Designing a small binder for a PilN domain-containing protein

How does a small protein grip a surface that is part exposed strand edge and part helix? The edge offers backbone hydrogen bonds, the helix offers greasy side chains, and charged groups ring both. That was the problem posed by this site on the PilN domain-containing protein from Thermoclostridium stercorarium. All the structures and outcomes here were computed, and none was measured.

The target sequence was: MKKKLSDEKYNEVRAVKAQLASITGKVSSKKAIINAIETQNVPASQILLTVQNALPSGCFLNSVNYNGKSVTIKGIAESSFIAVDYMANLGRLKIFDTVNYSLSIEESQSDVEFTLNYTLKSQGGAN

The 64-residue starting binder was: PRIRIDFRITDRRLEIRVFVDEDSSPAAIKLALATVRYVVRRVPADYDISIYLNGELVDRARRN

The two are predicted to dock like this:
Amino acid sequence: MKKKLSDEKYNEVRAVKAQLASITGKVSSKKAIINAIETQNVPASQILLTVQNALPSGCFLNSVNYNGKSVTIKGIAESSFIAVDYMANLGRLKIFDTVNYSLSIEESQSDVEFTLNYTLKSQGGAN
Amino acid sequence: PRIRIDFRITDRRLEIRVFVDEDSSPAAIKLALATVRYVVRRVPADYDISIYLNGELVDRARRN
Repeated sequence: MKKKLSDEKYNEVRAVKAQLASITGKVSSKKAIINAIETQNVPASQILLTVQNALPSGCFLNSVNYNGKSVTIKGIAESSFIAVDYMANLGRLKIFDTVNYSLSIEESQSDVEFTLNYTLKSQGGAN
Repeated sequence: PRIRIDFRITDRRLEIRVFVDEDSSPAAIKLALATVRYVVRRVPADYDISIYLNGELVDRARRN
């Protein structure tokens, strides 16, 4: 019983925090996102949503690694052209400084494996 | 047999490095070149493009 009440209270605090962010964030959510990018304080959940939202049809992620500065994305695409479309989608976001993209075409496979390496925009000298 | 295509984009410069195994089929090479052409068509204007095959520069272009 004590354990159950503790978990419920924790979930209620989380829900209230989310509600407050939603209410106050209607006006300032764009500013908060811009500030996080400018300070290189982008949360992992925002990175994951961003890379997932850019996926074209026929493109699937195997892994996303984020270390606070760099993002490594590995996946498969049903064709090399779809993999290139994904690269272009991510490029249009304009939140990355450096892009390295690698396609691997195996003659025994119909799918194309890809690896993307991005460095998030730096606020060098800002602090 | 494997074909690898590496792309590096910095400061309006695109480097495309194609690595082809000795025993790659002509069909696979043709697909790799078609992929490279697709990337070049999608690159924003005023990019400098360099294309390498197995470490050797084989083409240099500027997209208009």

The binder's first strand paired with the target's edge from V99 to I105, while its helix lay against the target's S80, F81, V84 and D85. Throughout, residues numbered up to 64 are the binder's, and higher numbers are the target's. Each variant was made from the running best, initially the starting design, and compared with it.

The first substitution was P to L at position 1, where proline rested against E107. The variant ranked worse. Leucine only grazed E106 and E107, perhaps a poorer fit than the compact ring.

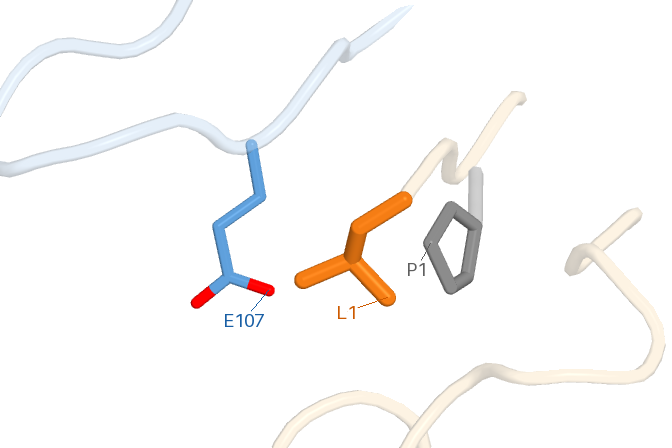
P to L at position 1 beside E107, with the old side chain gray, the new one orange and target residues blue. Throughout, dashed lines are the polar contacts of just the one model drawn; a bond that most other predictions lack is treated as absent in the text.

Next came D to H at position 6 and Y to F at position 38. D6 had hydrogen-bonded to S102, and Y38 had lain against F81, V84 and D85, hydrogen-bonding to the last. The modelled interface deteriorated. H6 merely leaned on S102, F38 kept only F81 and V84, and R8 lost its hydrogen bond to N100. The combined loss of polar contacts was a plausible cause.

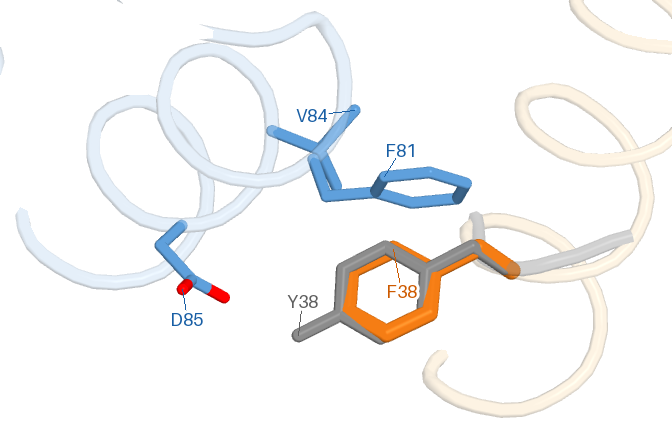
Y to F at position 38, with F81, V84 and D85.

R to Q at position 2 was paired with A to E at position 32. R2 had formed a salt bridge with E106, and A32 had brushed I105. Predicted affinity was far lower, and the binder found no reliable placement. Removing a charge pair or pushing a carboxylate toward hydrophobic I105 could have been responsible.

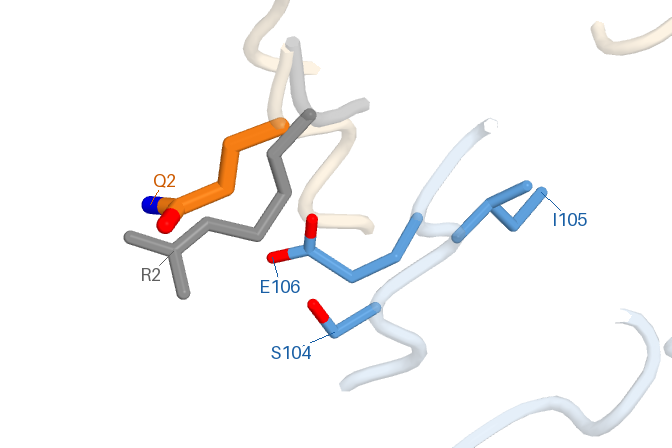
R to Q at position 2, overlaid on the earlier pose, with S104, I105 and E106.

R to P at position 42 replaced a helix arginine that paired with D85 but sat near the positive R92. The ranking was essentially unchanged. Proline made no lasting contact, so the lost attraction and the relieved repulsion may have cancelled.

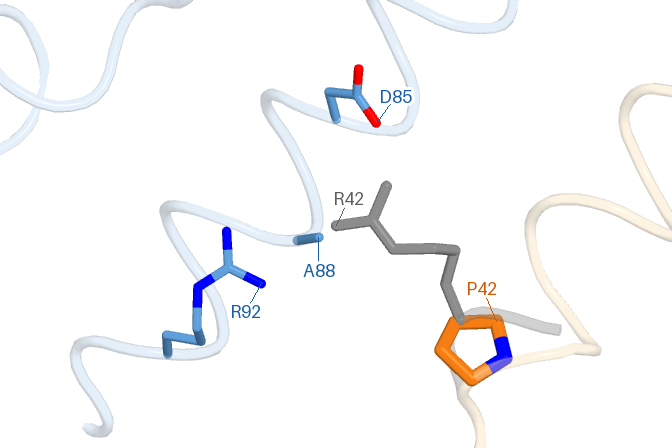
R to P at position 42, with D85, A88 and R92.

Then came D to S at position 21, in a loop without steady target contact, and V to A at position 39, where valine touched V84 and M87. The modelled interface improved, and this became the running best. S21 stayed clear and A39 touched only V84. Along the strand, I5 gained I105 while R8 and T10 gained T98, though P1 and the backbone of S25 let go of E107. A smaller helix residue may have let the strand settle, but neither substitution was tested alone.

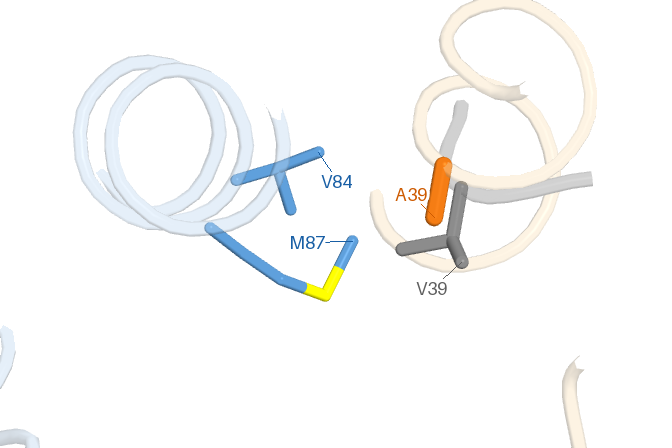
V to A at position 39, with V84 and M87.

F to M at position 7 came with T to L at position 35. F7 had nestled against M87, Y101 and L103, while T35 had hydrogen-bonded to S80 and touched I105. The modelled interaction got much weaker. The binder shifted, M7 traded L103 for V84, and L35 added F81 and V84 but could not hydrogen-bond to S80. Extra greasy contact apparently did not replace the original fit.

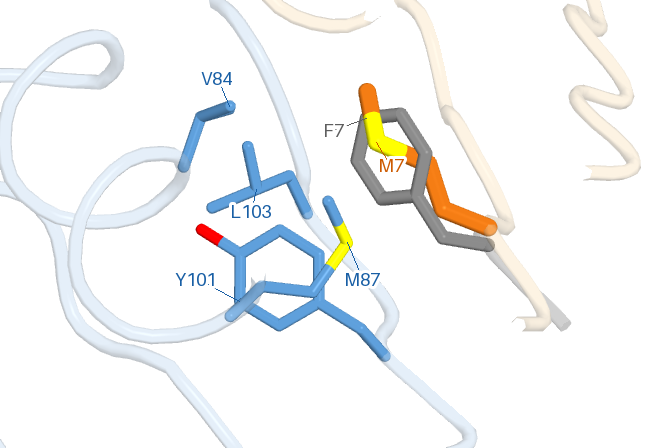
F to M at position 7, with V84, M87, Y101 and L103.

I to V at position 3 shortened a residue whose backbone bonded to I105. Predicted affinity held level. Valine kept that bond, which does not involve the side chain.

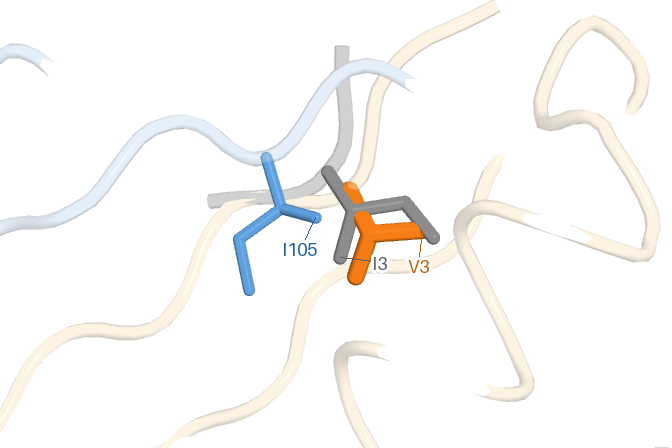
I to V at position 3 beside I105, with the old binder overlaid on the new pose.

R to D at position 12 reversed a loop charge that had no steady partner. This variant ranked better and became the running best. D12 formed a salt bridge with K94, suggesting that an acid suited the lysine's neighborhood better than another positive charge.

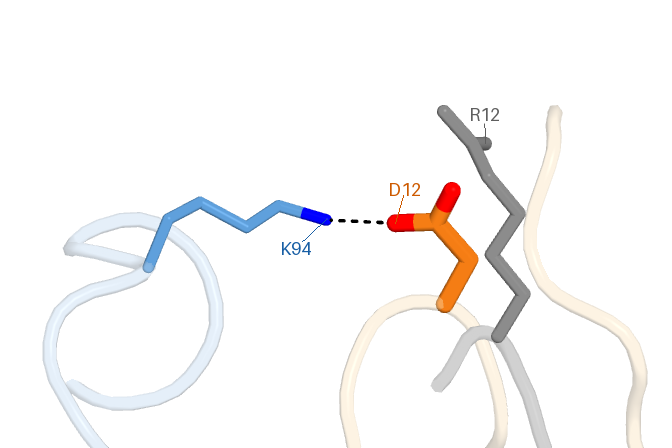
R to D at position 12, with K94.

P to V at position 1 and D to I at position 11 altered residues that only skimmed I105 and K94, respectively. The modelled interface deteriorated. V1 stayed marginal and I11 made no steady contact. Although R42 gained A88, the bridge from D12 to K94 vanished, as did a hydrogen bond from Y47 to the backbone of G91. Disturbing the loop near K94 may have contributed.

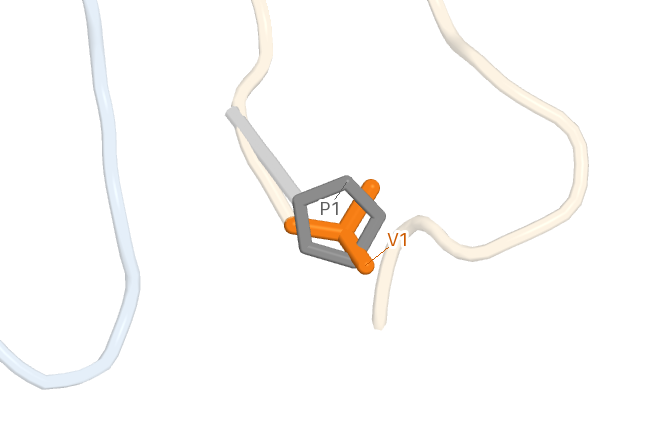
P to V at position 1, with no target residue close enough to draw.

R to K at position 4, which grazed S102 and L103, accompanied F to M at position 7, where the ring met M87, Y101 and L103. Predicted affinity was lower. K4 remained peripheral, Y47 lost G91, and M7 again missed L103. That repeated loss suggested that a flexible chain filled this space less well than a flat ring, though position 7 never changed alone.

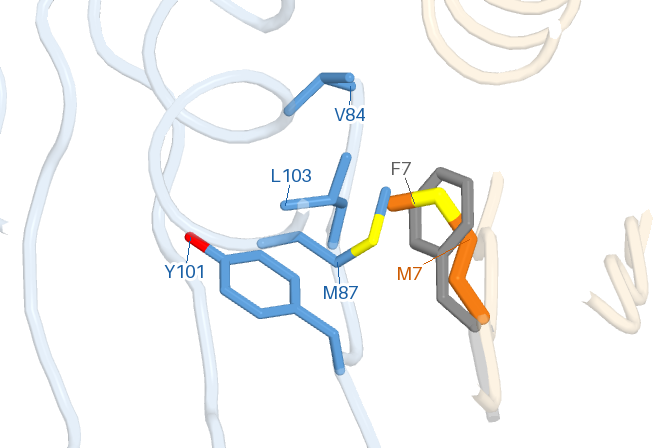
F to M at position 7, with V84, M87, Y101 and L103.

D to E at position 11 lengthened an acid at the fringe of K94. The ranking hardly moved. Glutamate kept both the charge and the glancing contact.

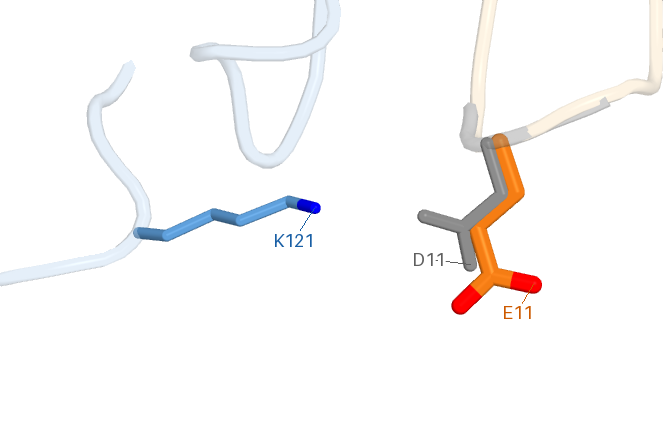
D to E at position 11, with K121.

I to V at position 5 was combined with Y to F at position 38. I5 had bonded to the backbone of L103 and touched I105, and Y38 still hydrogen-bonded to D85. The modelled interaction got weaker. V5 kept its backbone bond but no longer reached I105, while F38 kept its neighbors without the hydrogen bond. Either loss could have mattered.

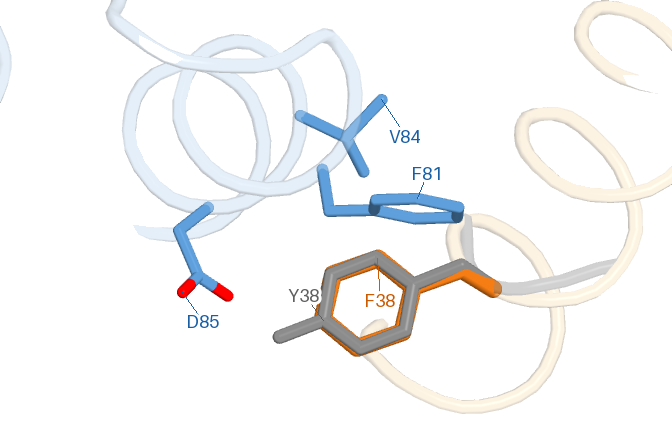
Y to F at position 38, with F81, V84 and D85, and the old binder overlaid on the new pose.

R to Y at position 42 came with Y to H at position 47. R42 had engaged V84, D85 and R92, and Y47 had hydrogen-bonded to G91 and K94. The variant ranked far worse. Y42 touched V84 and A88 and hydrogen-bonded to D85, but H47 made no steady contact and D12 lost K94. Since position 42 had earlier tolerated proline, losing the links to K94 seemed the likelier cause.

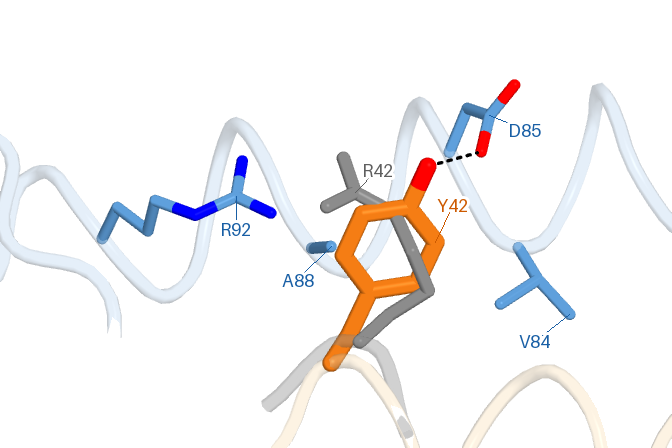
R to Y at position 42, with V84, D85, A88 and R92, and the old binder overlaid on the new pose.

I to L at position 9, which touched M87 and G91 and paired with V99, joined Y to F at position 38, the hydrogen-bond partner of D85. Predicted affinity was about the same. L9 kept its backbone bond and M87, exchanging G91 for side-chain contact with V99. F38 stayed packed, and Y47 lost G91. Unless leucine compensated, the hydroxyl at position 38 was dispensable here.

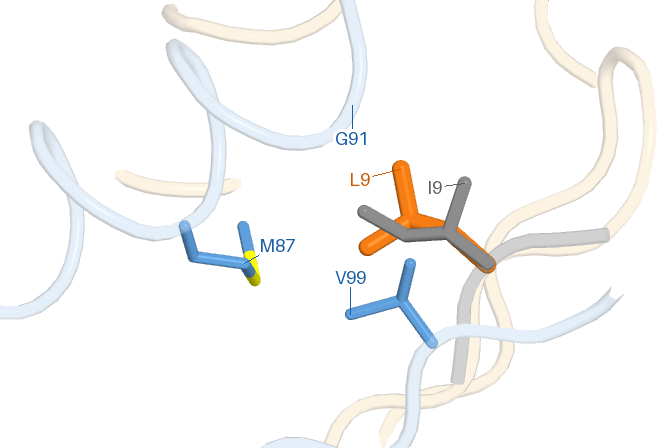
I to L at position 9, with M87, G91 and V99.

T to S at position 10, which by then only brushed D97 and T98, was paired with F to I at position 19, off the interface. The modelled interface was no better or worse. Both positions kept their minor roles, and Y47 again lost G91 without evident cost.

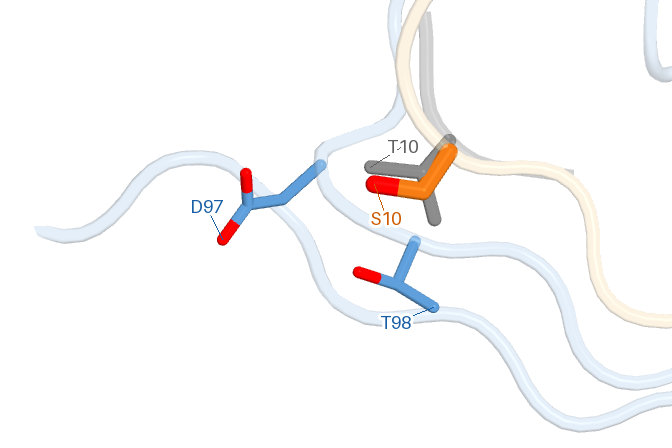
T to S at position 10, with D97 and T98.

D to S at position 11, at the margin of K94, came with Y to F at position 38, which lay on F81, V84 and D85. The modelled interaction got weaker. S11 grazed D97 instead, F38 lacked the hydrogen bond to D85, and R42 slipped off V84. As phenylalanine had once been tolerated, losing the acid near K94 may have contributed.

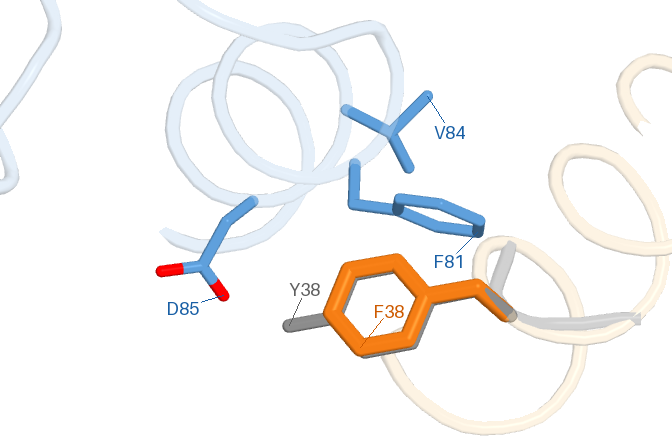
Y to F at position 38, with F81, V84 and D85.

R to K at position 42 changed the residue contacting V84, D85 and R92. The ranking stayed about where it was. Lysine preserved the V84 contact and the salt bridge, while shedding both a backbone hydrogen bond to R92 and the like-charge encounter with it, perhaps an even trade.

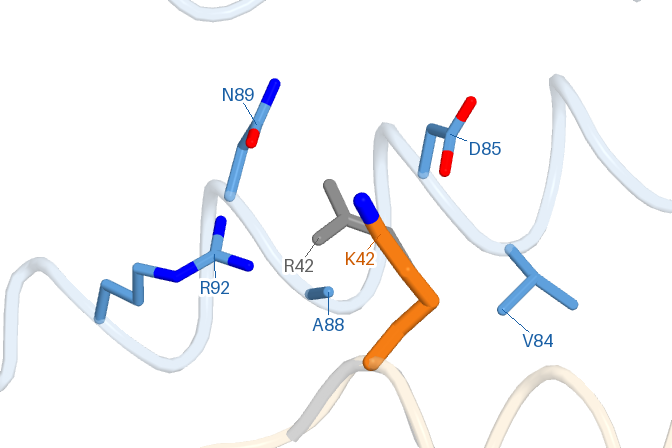
R to K at position 42, with V84, D85, A88, N89 and R92.

S to T at position 24 and R to K at position 63 changed loop residues with no steady target contact. Predicted affinity was higher, making this the running best. Neither new residue engaged the target, but R2 gained a hydrogen bond to S104 and D46 a salt bridge with K94, while R42 left V84. The contacts did not explain how the substitutions produced this.

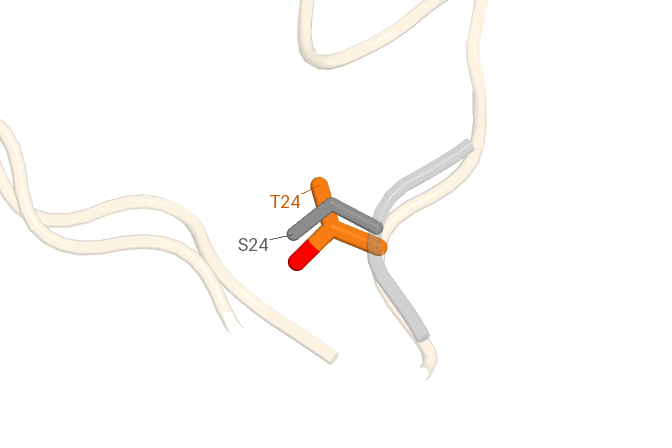
S to T at position 24, with no target residue close enough to draw.

D to R at position 23 reversed another loop charge without a steady partner. The modelled interaction was effectively unchanged, probably because arginine found no partner either.

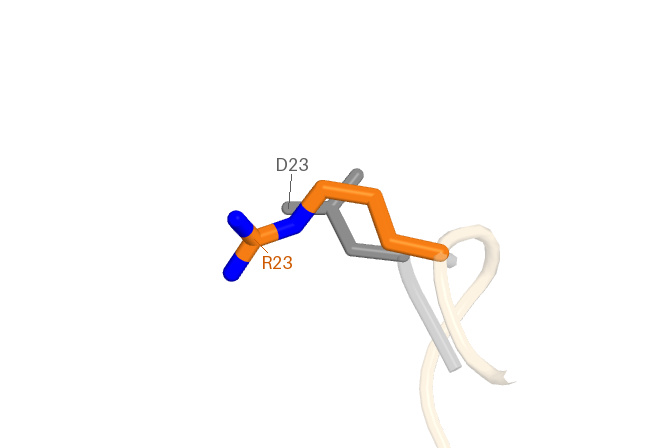
D to R at position 23, with no target residue close enough to draw.

The overall best therefore carried D12, S21, T24, A39 and K63, and it ranked far better than the start, with a confidently predicted interface.

Its sequence was: PRIRIDFRITDDRLEIRVFVSEDTSPAAIKLALATVRYAVRRVPADYDISIYLNGELVDRARKN

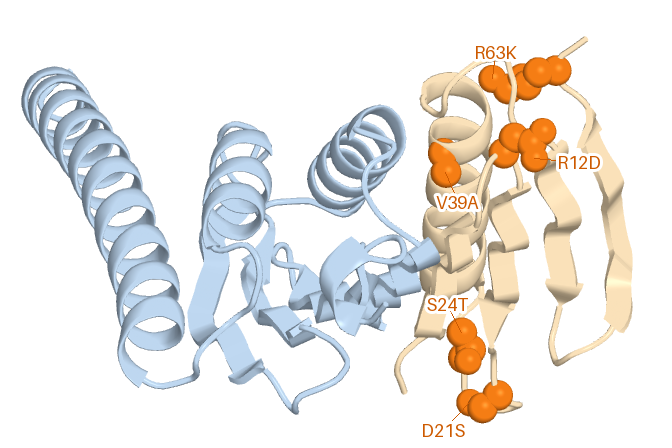
The final complex, with the target pale blue, the binder pale orange and side chains that differ from the start as orange spheres.

What did this target want? The predictions favored a strand whose backbone at positions 3, 5, 7 and 9 paired with I105, L103, Y101 and V99. They favored an aromatic ring at position 7, isoleucine at 5, and polar partners for S102 and N100 at 6 and 8. On the helix, they favored leucine at 31 and an aromatic at 38, preferably tyrosine, against F81, with threonine at 35 for S80 and a small residue at 39. Much of this rested on paired substitutions or on contacts alone.

At the rim, the predictions favored arginine at position 2, tyrosine at 47 and acids near K94, whose salt-bridge partner in the final model was D46 rather than D12. Position 42 was forgiving. They argued against replacing the proline at position 1 with leucine and, more tentatively, against methionine at 7, added bulk at 35, a charge at 32 and removing the acid at 11.